# Mutating a nanobody against a bacterial acetyltransferase

The target is an acetyltransferase from a Gammaproteobacteria bacterium.

Target sequence: MLLKLTESDYLVEVLEIEELLDPTQAAFTGRLNVGEEMPEADKFIKQQVCFPSGEPLPRCWRDAHYRDHELERDD

Starting nanobody, numbered sequentially along the chain: QVQLVESGGGLVQPGRSLRLSCAASGYTSGIYLMAWYRQAPGKQRELVASILRAGIAMYADSVKGRFTISRDNGKNTVYLQMNSLKPEDTAVYYCNVNARGYWGQGTQVTVSS

Predicted starting complex, target first:
Amino acid sequence: MLLKLTESDYLVEVLEIEELLDPTQAAFTGRLNVGEEMPEADKFIKQQVCFPSGEPLPRCWRDAHYRDHELERDD
Amino acid sequence: QVQLVESGGGLVQPGRSLRLSCAASGYTSGIYLMAWYRQAPGKQRELVASILRAGIAMYADSVKGRFTISRDNGKNTVYLQMNSLKPEDTAVYYCNVNARGYWGQGTQVTVSS
């Protein structure tokens, strides 16, 4: 899976998909995919990446409280 | 044991500059992403800037063109050069490593006339 840094043309290869999809993780393990000979693994903050089209990541990947409106609350 | 030590904060007038530093130690798994966050009274902690191990920097819109993040990988230290400071930059600034939940005491920045 490829993502993009929101502020640049750098592509990011996702190395740990479970981290990306887990809303309790603020970041995921990936690497830059820019055609360089040394693509080292790094941590990428979900807030600073998007899909290559520019579309933002789904909220359910970024926000552990995405489903709070579905929780029953007795007052 | 993991430690993050922020320094360089202070009270300055609008339009002035400060340089923050943060030394990281105790990371056995490696130091990759480094970042600066800030928290003003009554607000949530917000991301200010981040820098990949390779040196690619990213910024919040509110600080672009005024702040510069940098790092010295030999010293495991991240810096934030803050220019053209505004009252709305007033906050406690925290550094962070690898997007983990470890936070130091932070360093206070106050911009006031």

All structures and binding effects described here are computed predictions, which only experiments could confirm.

## Step 1: Tyr59 to Phe

The binder's Tyr59, in CDR2, only grazes the target's Gln48. Mutating it to Phe, which removes the hydroxyl, leaves predicted affinity essentially unchanged. Phe59 makes the same faint contact, so the hydroxyl appears to contribute little. The starting design remains the parent sequence.

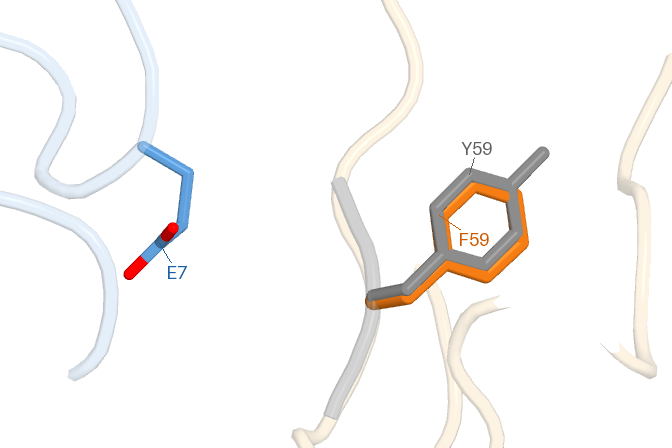
Tyr59 to Phe near target Glu7, with the old side chain in gray, the new one in orange and the target in blue. Here and below, any dashes link polar atoms that lie close in one sampled model; the description keeps to bonds found in a majority of the models.

## Step 2: Tyr59 to Arg

The same Tyr59, at the edge of target Gln48, now becomes a positively charged Arg. The variant ranks level with the parent sequence and is not kept.

Arg59 forms a salt bridge and a backbone hydrogen bond with target Glu7, and the binder's Asp61 no longer lies close to that like charge. However, the binder's Lys64 loses its own salt bridge to Glu7. Trading one partner for another probably yields little net benefit.

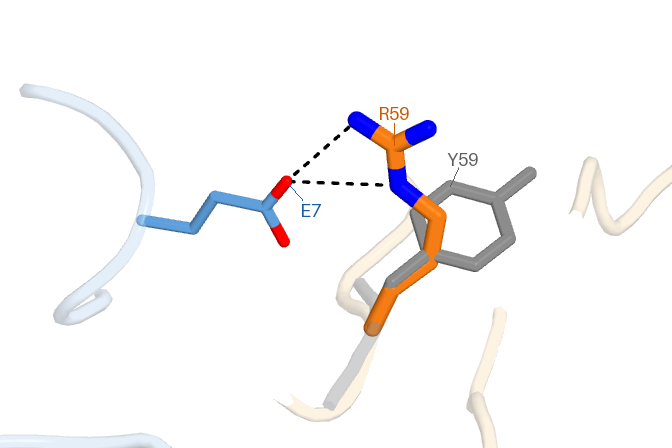
Tyr59 to Arg, shown with target Glu7.

## Step 3: Tyr32 to Lys, Leu33 to Glu and Met58 to Ser

In CDR1, Tyr32 rests against target Asp42, while Leu33 hydrogen-bonds to Asp42 through its backbone and packs against Lys43 and Ile45. Met58, in CDR2, contacts target Leu5 and Gln48. Changing the three to Lys, Glu and Ser, respectively, is expected to reduce affinity sharply.

No reliable binding pose emerges. Replacing large, mostly nonpolar side chains with charged or small ones plausibly weakens packing, but the individual effects cannot be separated. All three mutations are dropped.

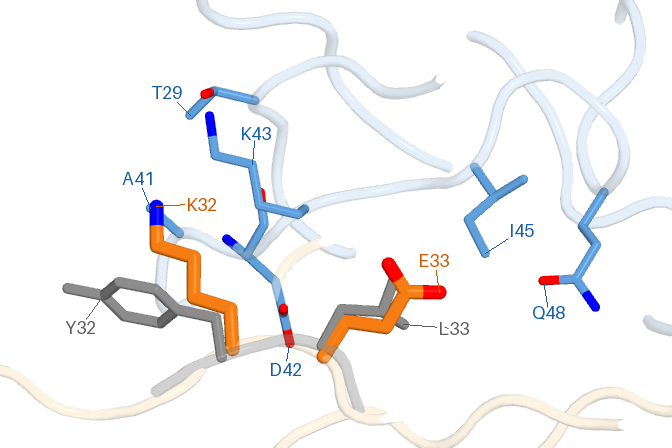
Tyr32 to Lys and Leu33 to Glu, overlaid on the parent pose near target Asp42, Lys43 and Ile45.

## Step 4: Ser50 to Leu

Ser50, in CDR2, makes a hydrogen bond to target Gln48. With Leu in its place, the binder underperforms badly in silico and cannot be placed on the target with confidence. Leucine has no side-chain group for that bond, and its bulk may also crowd the site. Ser50 stays.

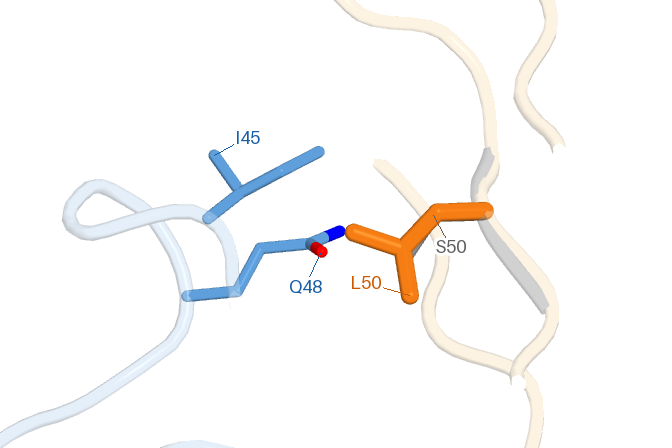
Ser50 to Leu, overlaid on the parent pose with target Ile45 and Gln48.

## Step 5: Tyr32 to Gly

This mutation removes the whole side chain of Tyr32, which lies against Asp42 in a target strand. Predicted affinity rises, and the Gly32 variant becomes the parent sequence.

Gly32 hardly reaches Asp42, and the binder's Leu52 also loses contact with that residue, so added packing cannot explain the gain. Glycine may relieve crowding beside the carboxylate, or allow a backbone shape that suits the neighboring Leu33.

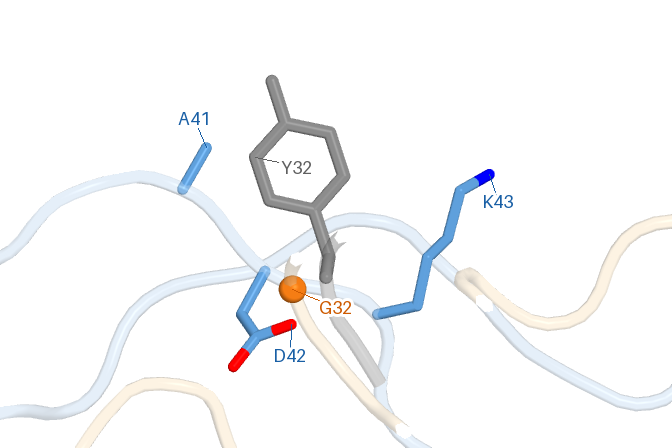
Tyr32 to Gly, beside target Ala41, Asp42 and Lys43.

## Step 6: Ile56 to Arg

Ile56, in CDR2, nestles against target Tyr10 and Leu32. Substituting Arg is predicted to destabilize the complex severely, and no dependable pose is found. A long, charged side chain is probably a poor match for this aromatic and aliphatic patch, even on a target that is acidic overall. The parent sequence keeps Ile56.

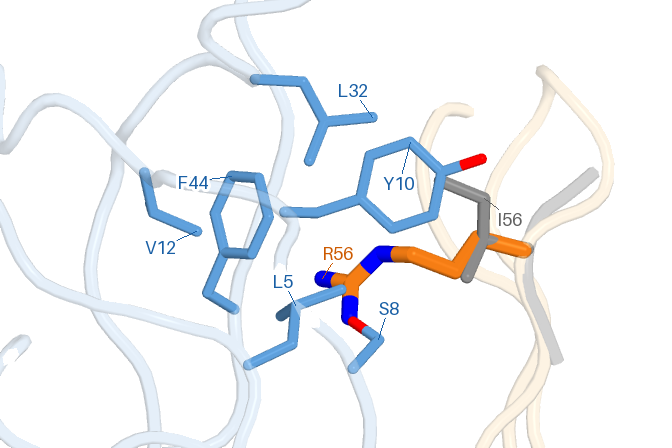
Ile56 to Arg, overlaid on the parent pose among target Leu5, Tyr10, Leu32 and Phe44.

## Step 7: Ser50 to Ala

Ser50, the hydrogen-bond partner of target Gln48, is now trimmed to Ala. The variant ranks far lower and is set aside.

Ala50 merely brushes target Ile45, and the bond is gone. The binder's Leu47 also loses contact with target Gln47, as does Met58 with target Leu5. Since small Ala and bulky Leu both fare poorly, the missing hydroxyl is the likeliest common cause.

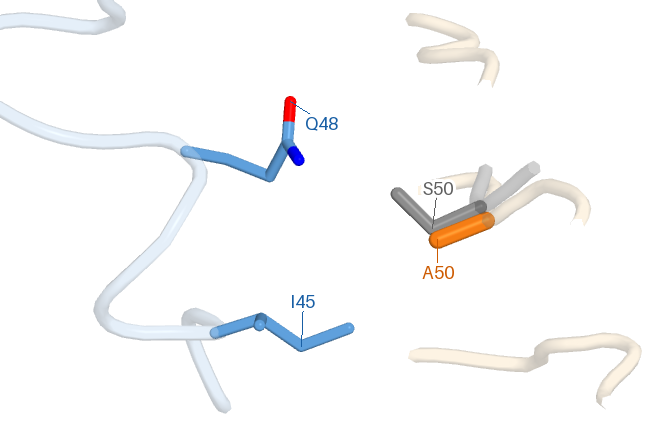
Ser50 to Ala, shown with target Ile45 and Gln48.

## Step 8: Gly32 to Asn

Gly32 has only slight contact with target Asp42, and Asn gives it a short polar side chain. Predicted affinity falls steeply, so Gly32 is retained.

Asn32 packs against Asp42, and Asn98 in CDR3 gains contact with target Lys43. These additions do not account for the loss. As with Tyr, a side chain here may cost more in crowding or backbone strain than it returns in packing.

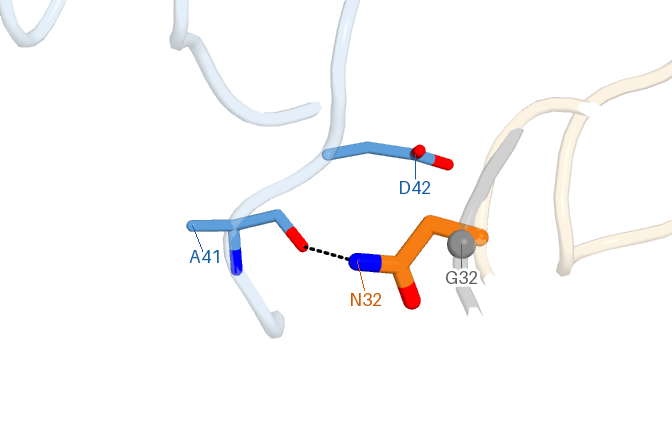
Gly32 to Asn, next to target Ala41 and Asp42.

## Step 9: Gly32 to Ser, Ser50 to Thr and Tyr59 to Gly

In the parent sequence, Gly32 skims target Asp42, Ser50 hydrogen-bonds to Gln48, and Tyr59 lightly touches Gln48. The combination of Ser32, Thr50 and Gly59 underperforms by a wide margin in silico and is discarded.

Ser32 packs against Asp42, Thr50 keeps the hydrogen bond and adds packing against Gln48, and Gly59 grazes Glu7 and Gln48. The contacts offer no clear explanation. A side chain at position 32, extra bulk at 50 or a looser backbone at 59 could each contribute.

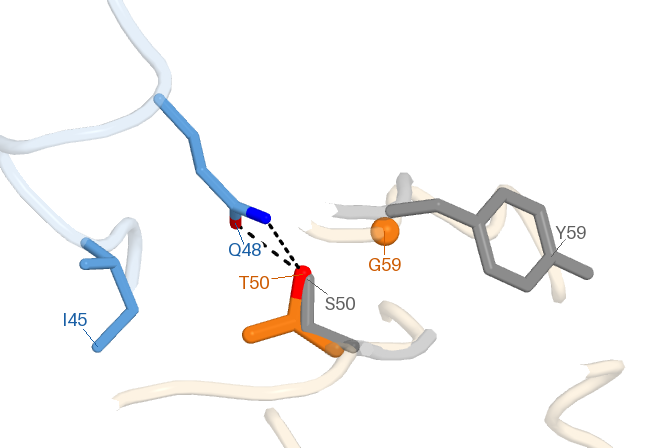
Ser50 to Thr and Tyr59 to Gly, with target Ile45 and Gln48.

## Step 10: Leu33 to Tyr

Leu33 meets the target strand through a backbone hydrogen bond to Asp42 and packing against Lys43 and Ile45. Enlarging it to Tyr is expected to reduce affinity greatly, and the resulting pose is too uncertain to interpret. The rigid ring may not fit where leucine does, which could also disturb the backbone bond. Leu33 remains.

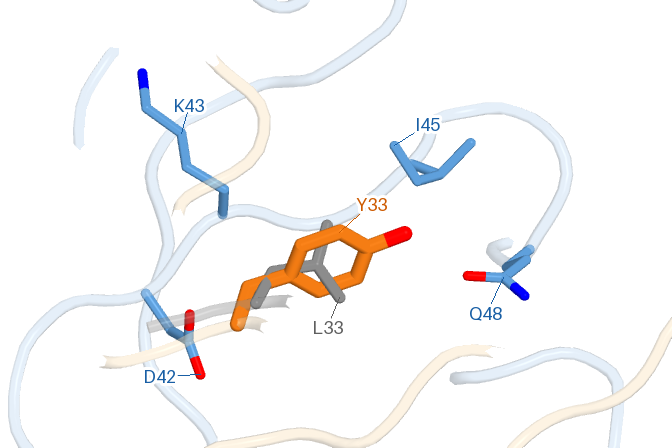
Leu33 to Tyr, near target Asp42, Lys43, Ile45 and Gln48.

## Step 11: Arg53 to Leu

Arg53, in CDR2, packs against target Glu40 and forms a salt bridge with it. It also hydrogen-bonds to the backbone of Ala41 and, through its own backbone, to Asp42. Exchanging it for Leu makes no appreciable difference in silico, and the parent sequence stands.

Leu53 gives up the salt bridge and the Ala41 bond but preserves the Glu40 packing and the backbone bond to Asp42. The preserved contacts seem to be the important ones, perhaps because water competes for the charged pair.

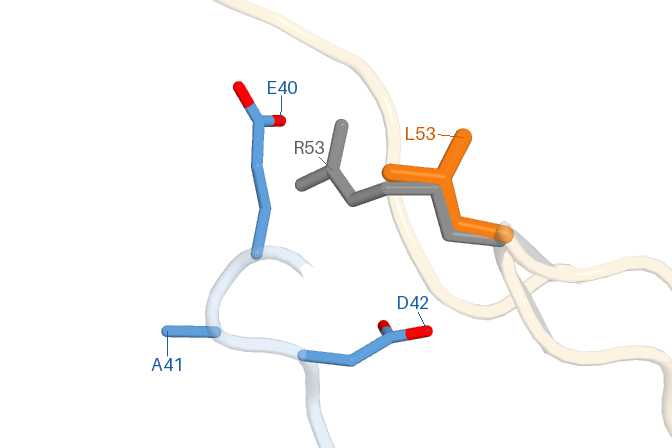
Arg53 to Leu, alongside target Glu40, Ala41 and Asp42.

## Step 12: Ile56 to Phe

Ile56, which contacts target Tyr10 and Leu32, is replaced by aromatic Phe. This variant ranks lower and is not carried forward.

Phe56 still meets Tyr10 and reaches Leu5 and Ser8, but it loses target Leu32. The penalty is milder than with Arg, suggesting that nonpolar character helps and that the branched shape of Ile fits better than a flat ring.

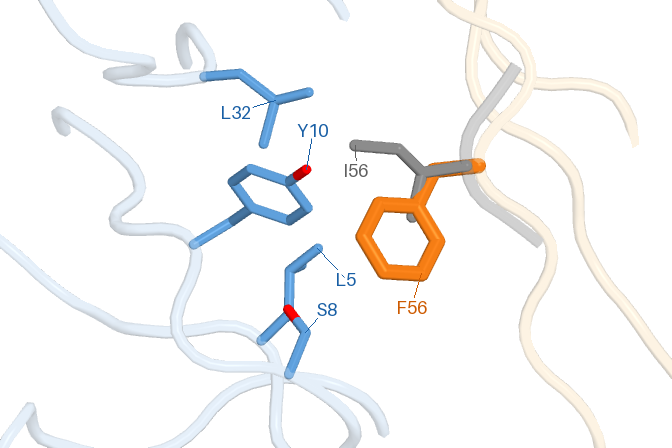
Ile56 to Phe, among target Leu5, Ser8, Tyr10 and Leu32.

## Step 13: Gly30 to Ser, Leu52 to Tyr and Tyr59 to Phe

Gly30, in CDR1, has no persistent target contact. Leu52, in CDR2, packs against target Leu32 and Phe44, and Tyr59 grazes Gln48. Introducing Ser30, Tyr52 and Phe59 together is predicted to stabilize the complex, and all three enter the parent sequence.

Tyr52 packs against target Leu5, Lys43 and Phe44 and hydrogen-bonds to Gln48 and the backbone of Ile45. Nearby, the binder's Arg53, Ile56 and Met58 gain contact with target Asp42, Leu5 and Thr6, respectively. Ser30 only brushes Glu40, and Phe59 makes no lasting contact. Tyr52 is a plausible source of the gain, since it offers both a ring and a hydroxyl, but this step does not isolate it.

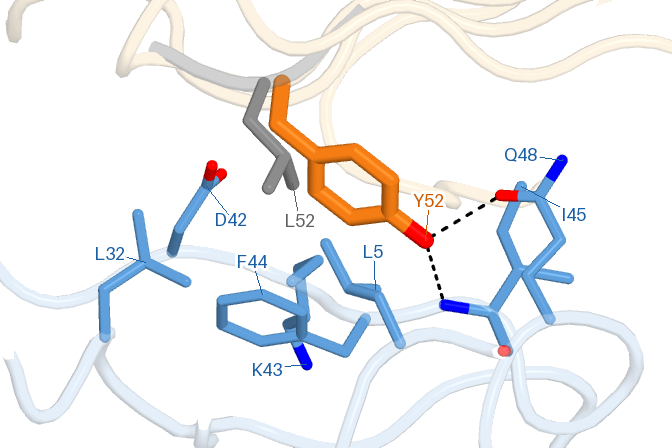
Leu52 to Tyr, surrounded by target residues including Leu5, Lys43, Phe44, Ile45 and Gln48.

## Step 14: Gly32 to Leu

The binder's Gly32, still in marginal contact with target Asp42, becomes hydrophobic Leu. The mutant ranks far below the parent sequence and is rejected.

The new side chain packs against Asp42, as Tyr and Asn do. Aromatic, polar and aliphatic residues all trail glycine here, which points to limited space or a backbone preference more than to any one chemistry.

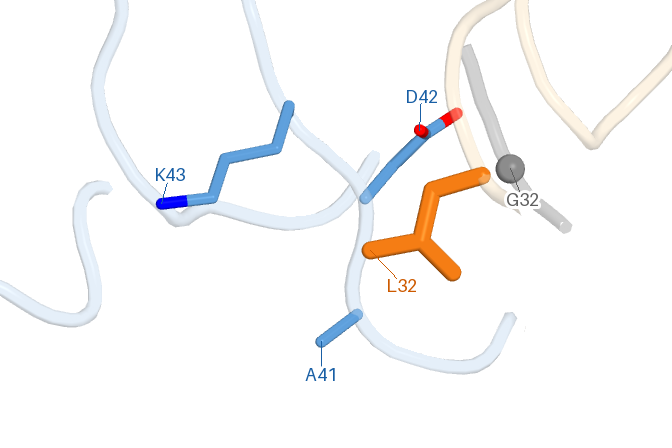
Gly32 to Leu, beside target Ala41, Asp42 and Lys43.

## Step 15: Tyr52 to Ile

Tyr52 lies against target Leu5, Lys43 and Phe44, with hydrogen bonds to Gln48 and the Ile45 backbone. When it is mutated to Ile, predicted affinity falls, so Tyr52 is kept.

Ile52 contacts only target Leu32 and Phe44, much as Leu52 does, and the binder's Arg53 loses its packing against Asp42. This single mutation supports a real role for tyrosine, though it cannot separate the ring's contribution from the hydroxyl's.

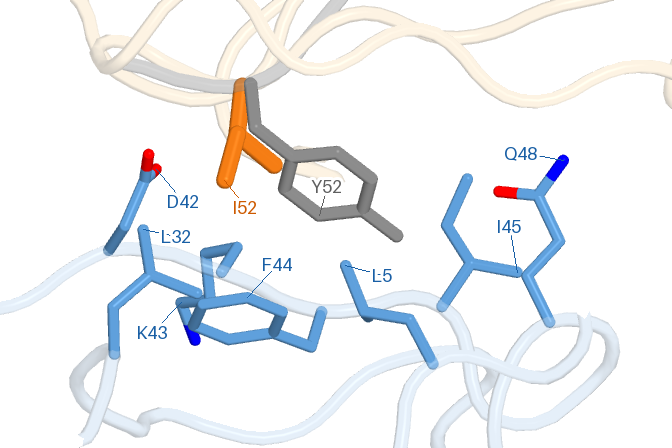
Tyr52 to Ile, with target residues including Leu5, Leu32, Phe44, Ile45 and Gln48.

## Step 16: Ser30 to Tyr, Gly32 to Asn and Ala54 to Ile

Ser30, Gly32 and the CDR2 residue Ala54 make glancing contacts with target Glu40, Asp42 and Leu32, respectively. Enlarging them to Tyr, Asn and Ile is predicted to destabilize the complex strongly, and none is adopted.

No trustworthy pose is obtained. Asn32 alone carries a large penalty in Step 8 and may suffice to explain this one, leaving the effects of Tyr30 and Ile54 unknown.

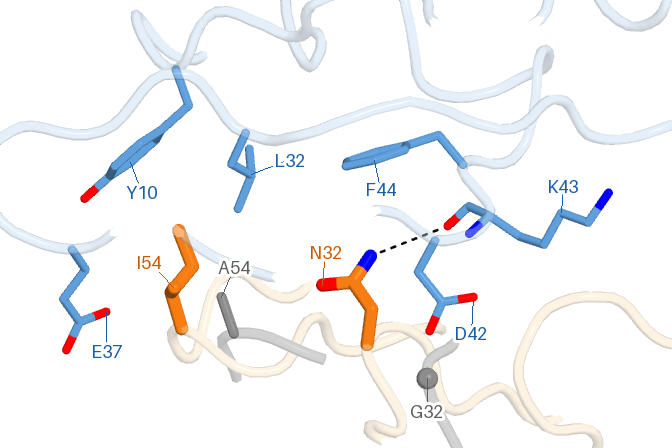
Ala54 to Ile and Gly32 to Asn, near target Tyr10, Leu32, Asp42 and Phe44.

## Step 17: Tyr52 to Phe, Met58 to Tyr and Asn98 to Leu

Tyr52 packs against target Leu5, Lys43 and Phe44 and hydrogen-bonds to Ile45 and Gln48. Met58 contacts target Leu5, Thr6 and Gln48, while Asn98 just reaches Lys43. With Phe52, Tyr58 and Leu98, the binder underperforms markedly in silico, and the parent sequence is retained.

The binding pose is again uncertain. Phe52 lacks the hydrogen-bonding hydroxyl, Tyr58 replaces a flexible chain with a rigid ring, and Leu98 removes a polar group. Any of these could be responsible.

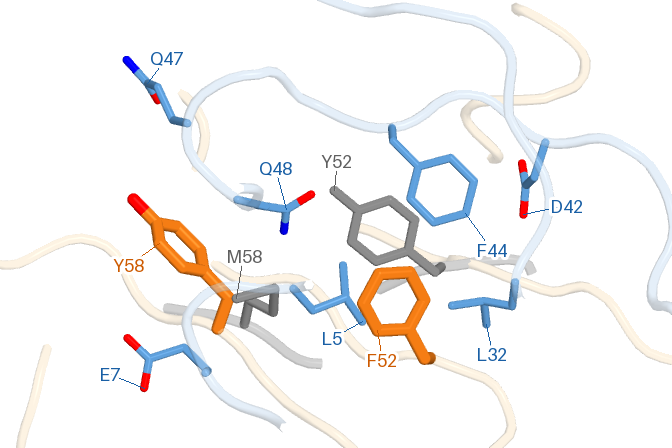
Tyr52 to Phe and Met58 to Tyr, near target Leu5, Phe44, Gln47 and Gln48.

## The final design

The best design is the one from Step 13. It carries Gly30 to Ser, Tyr32 to Gly, Leu52 to Tyr and Tyr59 to Phe, ranks far higher than the starting nanobody and has a confidently predicted interface.

Final sequence: QVQLVESGGGLVQPGRSLRLSCAASGYTSSIGLMAWYRQAPGKQRELVASIYRAGIAMFADSVKGRFTISRDNGKNTVYLQMNSLKPEDTAVYYCNVNARGYWGQGTQVTVSS

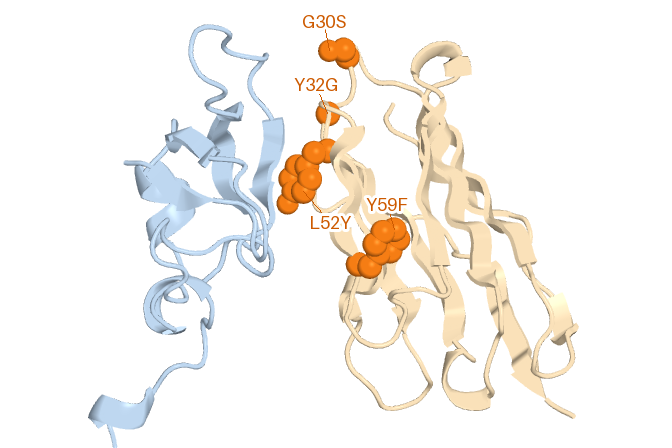
The final complex, with the target in pale blue, the binder in pale orange and the side chains that differ from the start as orange spheres.

## What the predictions favor

The modelled interface centers on the target strand from Asp42 to Ile45, on Gln48, and on a largely nonpolar patch formed by Leu5, Tyr10 and Leu32. Binder residues 33 and 53 hold Asp42 through backbone hydrogen bonds. Framework Leu47 packs against target Ile45, Gln47 and Gln48, and Ala99 in CDR3 meets Lys43, although neither binder position is tested.

On the binder, the predictions favor no side chain at 32, an aliphatic Leu at 33, and the small hydroxyl of Ser at 50 to bond with target Gln48. Position 52 suits Tyr, which combines packing with hydrogen bonding, and position 56 suits a branched, nonpolar Ile. Flexible Met58 is worth keeping, though it is only ever changed alongside other residues. Positions 53 and 59 are more tolerant: removing the salt bridge to target Glu40, or shifting the one to Glu7 from Lys64 to Arg59, has little computed effect.

The predictions argue against adding a side chain at 32, placing Tyr at 33, losing the hydroxyl at 50, returning to an aliphatic residue at 52, and putting Arg or Phe at 56. Despite the target's acidity, close fit and well-placed hydrogen bonds appear to count for more than added positive charge.